Q: The target is the tRNA threonylcarbamoyladenosine biosynthesis protein TsaE from the Cyanobacteriota/Melainabacteria group.

Target sequence: MKKFLTKSAEETVALGEKIGAFLVPNDVVGLFGPLGAGKTTLIQGIAKGLAVRDYVTSPTFIIINEYQGRFPLYHIDLYRLEETKEVEELGIEEYFYKGGICVIEWAEKLEKLLPKQMEAIKLKVISEKEREICLSSGLAQRLK

Starting binder: MSEADDRAIRDAVLDFFRERGAPISVDFFLNLARRLGSAARAFRLYLRLMLPDKARELRRAVERALRRR

A: All structures and binding effects discussed here are computed predictions rather than measurements.

Q: Is L36M predicted to help or hurt the binder?

A: Neither. On binder helix 2, leucine and methionine both rest against target E89, so these similarly sized nonpolar side chains seem interchangeable. The parent sequence, meaning the best design so far, stays unchanged.

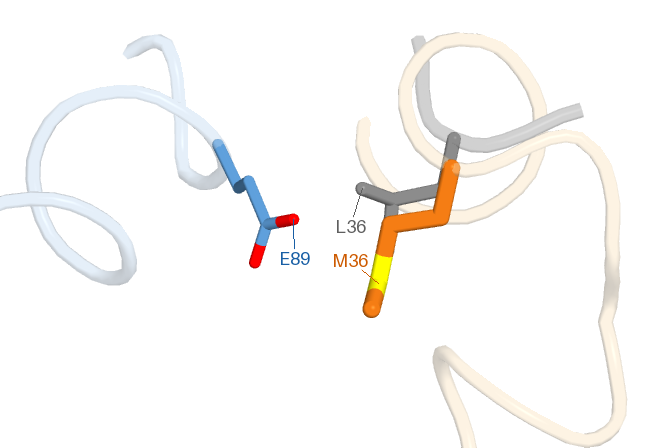
L36M beside target E89, with the old side chain gray, the new one orange and target residues blue. Dashes in these pictures mark polar contacts in a single prediction; the text follows the consensus of the predictions, so the two can differ.

Q: Would R48E be expected to help or hurt the interaction?

A: Hurt. R48, on binder helix 3, forms salt bridges with target E82 and E86. Glutamate would probably replace that attraction with repulsion, although this candidate cannot be placed reliably on the target.

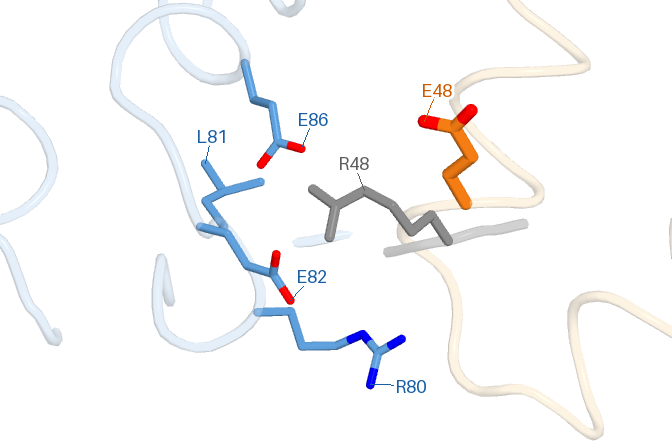
R48E with target R80, L81, E82 and E86.

Q: What does N31S do to predicted affinity?

A: It leaves it about the same. Serine, though shorter, preserves the hydrogen bond from binder helix 2 to target E94. Binder R48 loses its salt bridge to target E82 without an evident net cost. The substitution is not kept.

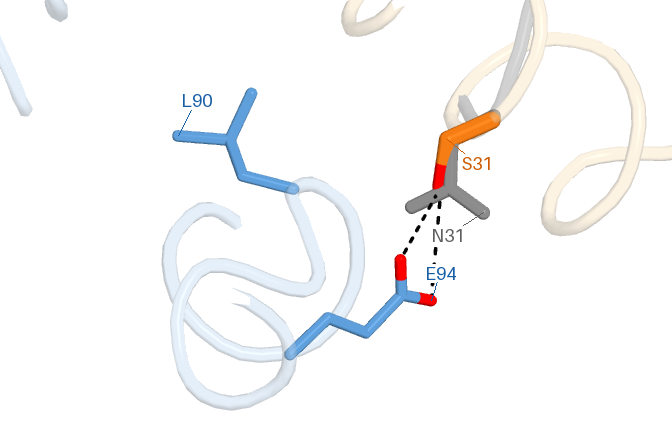
N31S with target L90 and E94.

Q: Is Y46T/L49K predicted to bind more strongly than the parent sequence?

A: No, more weakly. On binder helix 3, Y46 touches target I62, while L49 nestles among target I62, R80, L81 and L90. Shrinking one and charging the other could spoil this largely nonpolar packing, but the new arrangement is uncertain.

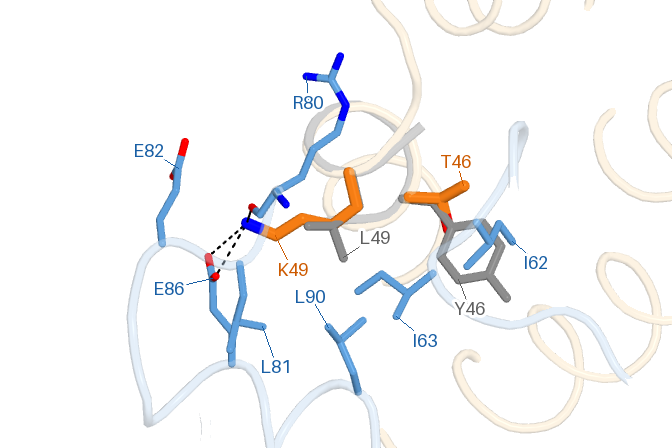
Y46T/L49K with target residues including I62, R80, L81 and L90.

Q: Does I24M/R48Y help or hurt in the predictions?

A: It hurts badly, leaving no dependable model of the complex. Binder I24, on helix 2, normally lies against target I64, E66 and Y95, and methionine may fit there less well. Tyrosine also removes the charge behind R48's salt bridges. Either could be responsible.

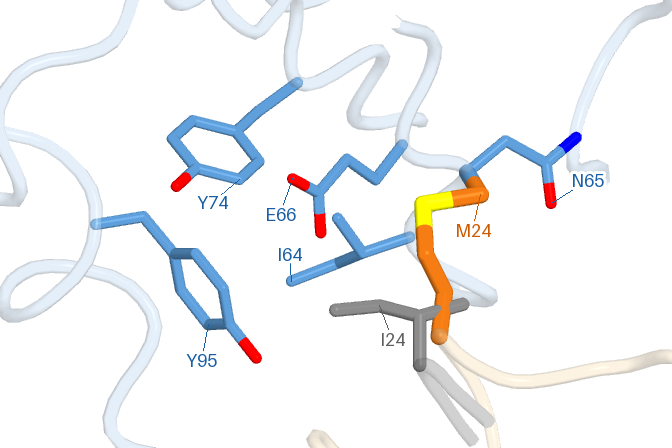
I24M with target residues including I64, E66 and Y95.

Q: Would F28Y/L45F be expected to help or hurt?

A: Hurt. Binder F28, on helix 2, sits in a hydrophobic patch of target I62, I63, I64, L90 and Y95, where an added hydroxyl may be unwelcome. Phenylalanine adds bulk where binder L45, on helix 3, meets target E86. With the docking unresolved, both explanations are tentative.

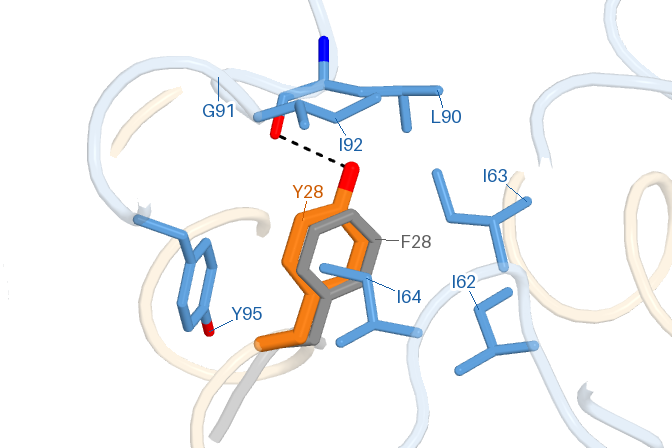
F28Y with target residues including I62, I64, L90 and Y95.

Q: How does L32M affect predicted affinity?

A: It raises it, and this candidate becomes the parent sequence. Methionine keeps leucine's contact from binder helix 2 to target L90, so the local contacts don't explain the gain. Elsewhere, binder D27 gains a hydrogen bond to target Y95 and a salt bridge to target K98, while binder L49 and L51 loosen from target L90 and T60, respectively. The flexible side chain may let the binder settle differently.

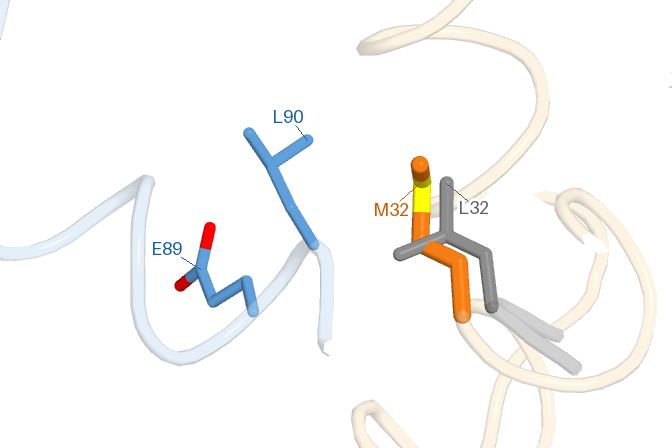
L32M with target E89 and L90.

Q: Is N31K/R48N a stronger binder in the modelling?

A: No, far weaker. Lysine replaces the binder's hydrogen-bonding partner for target E94, and neutral asparagine cannot form R48's salt bridges with target E82 and E86. The lost charge is a plausible cause, but no trustworthy structure emerges, and the two effects cannot be separated.

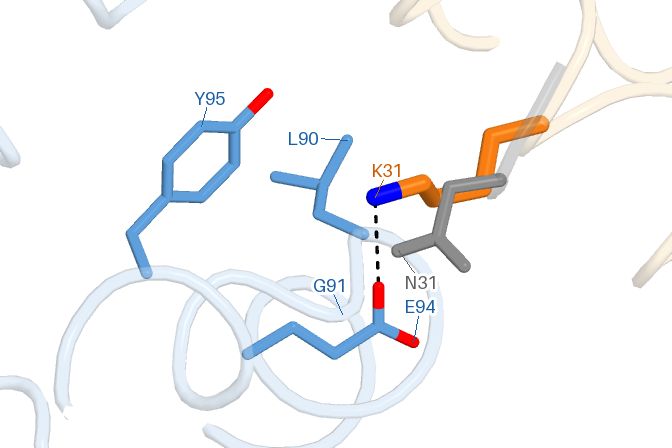
N31K with target L90, G91, E94 and Y95.

Q: Is F17L/L45F predicted to help or hurt?

A: To hurt. Binder F17, on helix 1, contacts target F61, and leucine gives up that aromatic pairing. Binder L45 only grazes target E86, E89 and L90, mostly acidic surroundings that may offer a ring little. The binding geometry is uncertain, and L45F has still not appeared alone.

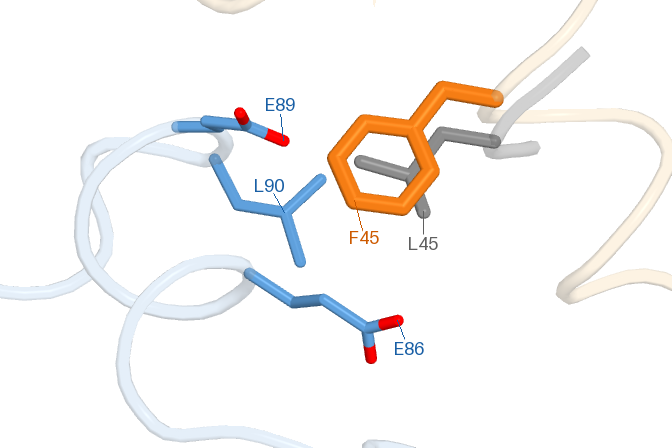
L45F with target E86, E89 and L90.

Q: Would F17V/D27E help or hurt the computed interaction?

A: Hurt, and by a lot. Valine offers target F61 much less surface than phenylalanine does. On binder helix 2, glutamate keeps D27's charge, but its extra length could misalign the bonds to target Y95 and K98. Both ideas rest on the parent's contacts, since the candidate has no reliable placement.

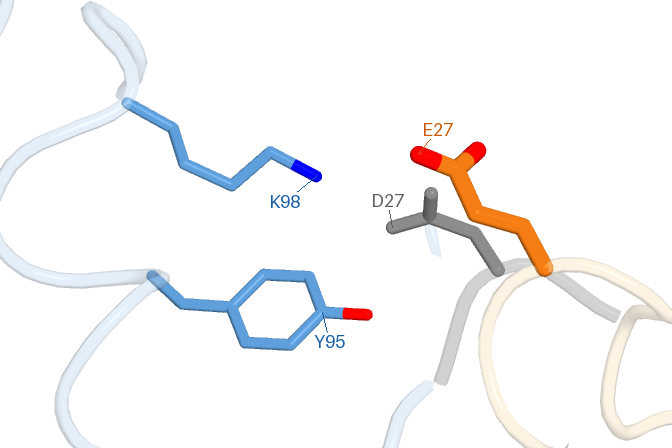
D27E with target Y95 and K98.

Q: What happens to predicted affinity with Y46R/L49F?

A: It falls. Arginine only brushes target I62, which tyrosine rested against. Binder L49's backbone hydrogen bond to target R80 gives way to phenylalanine contacts with target I63, R80, L81 and L90, and binder L45 moves against target E89 and L90. However, binder F17, R20 and A22 all lose target F61. Added packing in one place seems to come at the expense of another.

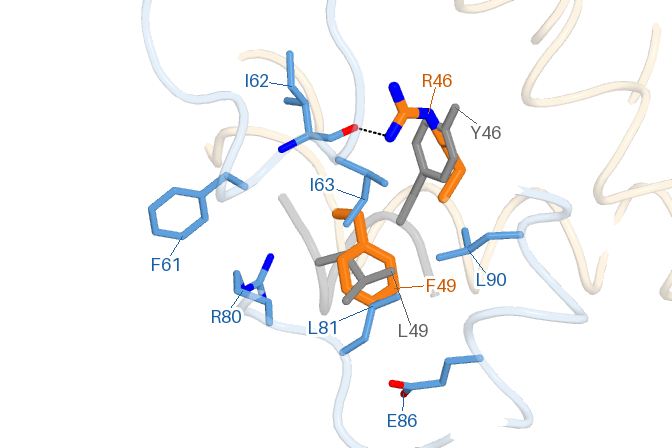
Y46R/L49F with target residues including F61, I62, R80 and L90.

Q: Is R41F/R48K expected to bind more tightly than the parent sequence?

A: No, less tightly. Phenylalanine removes a positive charge from binder helix 3, where R41 skims target E89. Lysine retains the charge at 48 but may bridge target E82 and E86 less well than arginine's broad tip. The model is too uncertain to tell which matters.

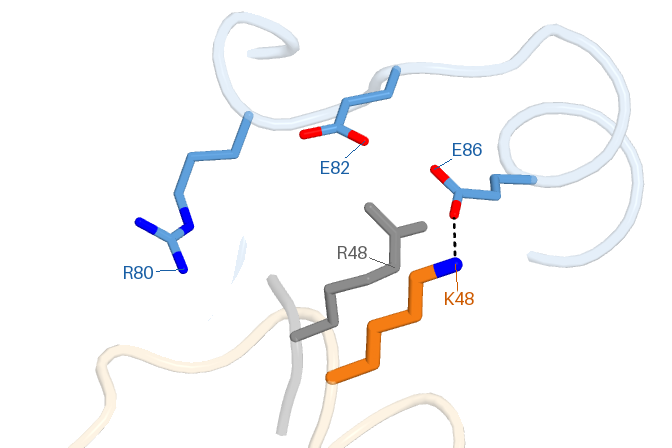
R48K with target R80, E82 and E86.

Q: Does R35N help or hurt, according to the predictions?

A: It hurts. From binder helix 2, R35 forms salt bridges with target E93 and E94, touches G91 and hydrogen-bonds to the E88 backbone. Asparagine merely leans on target E89. Binder D27 also loses its bonds to target Y95 and K98, though binder L49 and L51 regain target L90 and T60. In this parent, the lost polar links probably outweigh the recovered packing.

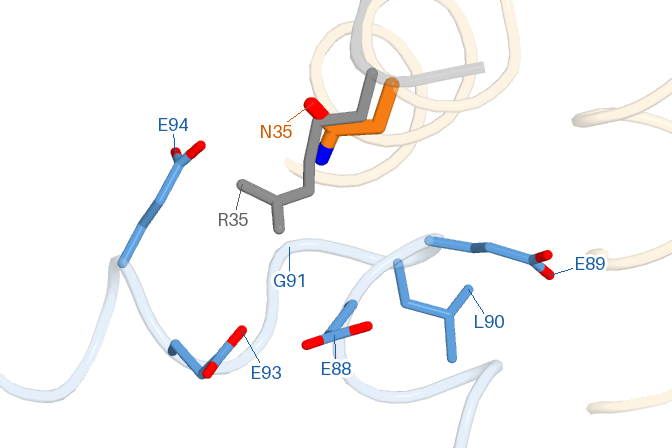
R35N with target residues including E88, E89, E93 and E94.

Q: Would I24A/R34Y be expected to help or hurt?

A: Hurt severely. Alanine removes most of the binder side chain that meets target I64, E66 and Y95. Tyrosine, also on helix 2, cannot keep R34's salt bridge to target E94. Either loss could matter, and how the candidate would dock is unclear.

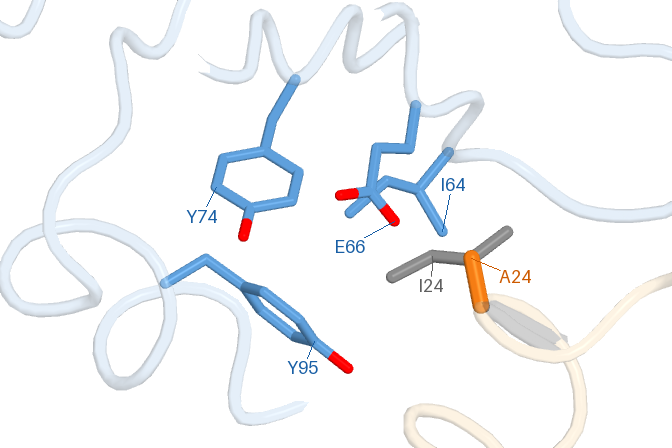
I24A, laid onto the earlier design's pose, with target I64, E66, Y74 and Y95.

Q: What does F28L/L45K do to computed affinity?

A: It raises it greatly, giving a new parent sequence. Leucine at 28 keeps only target I64 and L90 from phenylalanine's wider patch. Lysine at 45 turns a marginal contact into salt bridges with target E86 and E89, despite the like charge of target K85 nearby.

Binder N31 trades its bond to target E94 for one to the L90 backbone, and binder M32 makes a backbone-to-backbone hydrogen bond with target E89. Binder D27 lets go of target Y95 and K98. Better charge matching and a reseated helix 2 may both contribute, so neither substitution gets sole credit.

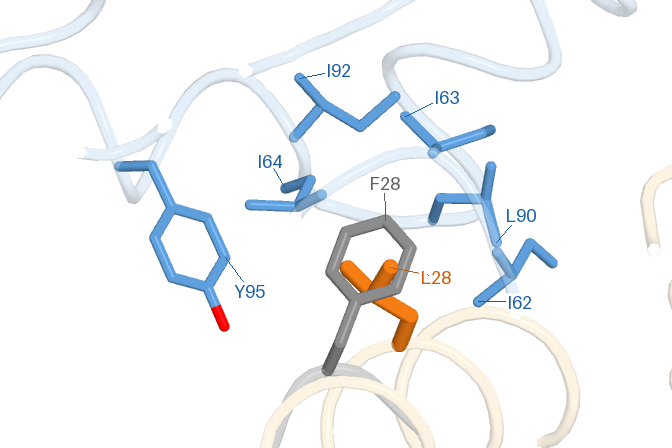
F28L with target residues including I62, I64, L90 and Y95.

Q: Is F17W/K54I predicted to be the stronger binder?

A: No, the weaker. Tryptophan makes no lasting target contact where F17 touched target F61, while isoleucine on binder helix 4 keeps lysine's contact with that ring. Binder R20 loses target F61, and binder K45 loses target E86. New links from binder D27, R35 and L49 to target Y95, E93 and I63, respectively, apparently don't compensate. Tryptophan may be too bulky here.

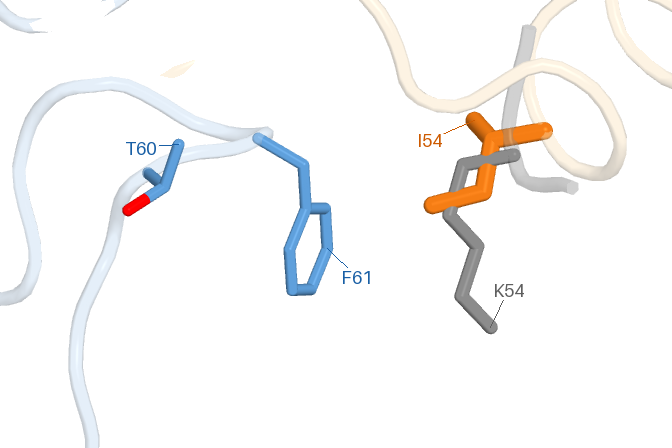
K54I with target T60 and F61.

Q: Is R35N/L51P predicted to help or hurt?

A: To help, and both substitutions are carried forward. Proline, in the binder loop before helix 4, settles against target F61, which leucine only skirted. Asparagine hydrogen-bonds to the backbones of target E88 and E89, and binder K45 adds a salt bridge to target E83.

R35N alone was unfavorable earlier, but in this parent R35 already lacks its salt bridges to target E93 and E94, so replacing it probably costs less. Proline may also stiffen the loop, and could account for the gain.

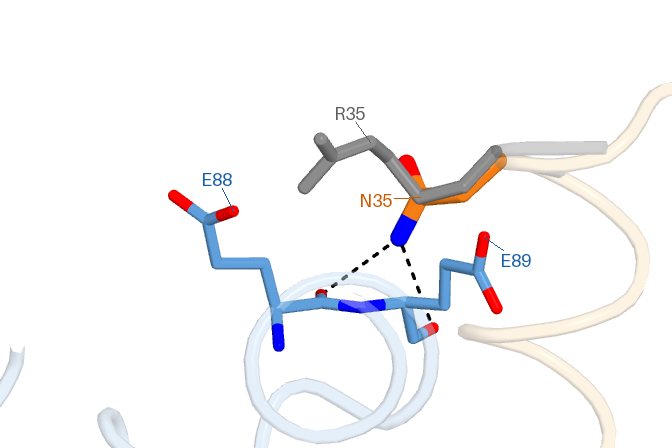
R35N with target E88 and E89.

Q: Would L28F/P52S help or hurt the modelled interaction?

A: Hurt. The restored phenylalanine reaches target I92 and Y95 as well as I64 and L90. Serine, on binder helix 4, loses proline's faint contact with target R80 and its rigidity. Binder R48 gains a hydrogen bond to the target R80 backbone, and binder P51 meets target T60, but binder I24, N35 and M50 lose target Y74, E88 and I62, respectively. Either substitution might drive this rearrangement, and neither is kept.

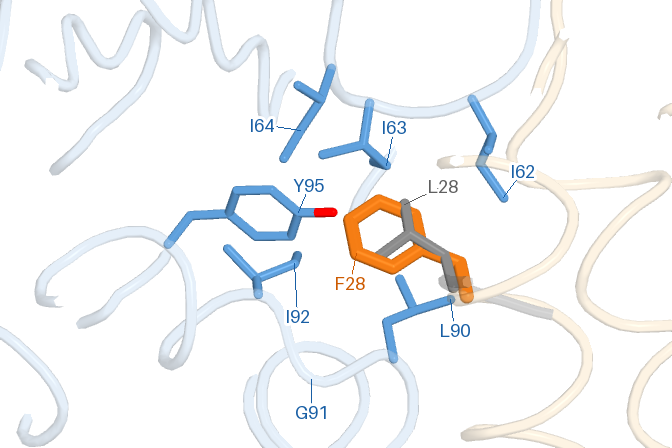
L28F with target residues including I64, L90, I92 and Y95.

Q: Which design is best overall?

A: The one carrying F28L/L32M/R35N/L45K/L51P. It is predicted to bind far better than the starting binder, and its interface is modelled with confidence.

Final sequence: MSEADDRAIRDAVLDFFRERGAPISVDLFLNMARNLGSAARAFRKYLRLMPPDKARELRRAVERALRRR

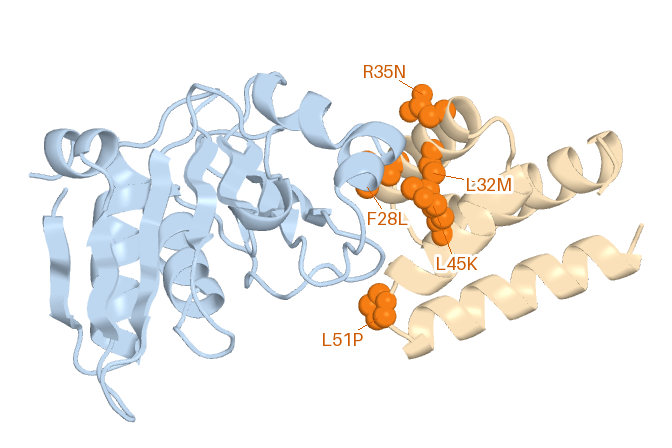
The final complex, with the target pale blue, the binder pale orange and side chains that differ from the start as orange spheres.

Q: What does this target want from a binder?

A: The predictions favor nonpolar contacts alongside well-placed positive charge. Target F61 is surrounded by binder F16, F17, R20, A22, M50, P51 and K54. Phenylalanine looks safest at 17, though the smaller and larger replacements all came with other substitutions.

The hydrophobic surface around target I62, I64, L90 and Y95 suits binder I24, L28, M32, Y46 and L49. Methionine at 32 is the only substitution shown to improve predicted binding alone. Fit seems to matter more than bulk, since wider contacts at 28 or 49 did not guarantee a better candidate.

Target E82, E83, E86 and E89 favor the positive pair of binder K45 and R48. Binder N31 and N35 supply hydrogen bonds to the target backbone from E88 to L90, while position 36 accepted leucine or methionine in the starting design.

The predictions argue against negative charge at 48 and, less directly, against any other replacement there, a ring at 45, or trimming 24 or 46. They also discourage removing an arginine while it holds salt bridges, so each substitution is best judged against the contacts in its own parent sequence.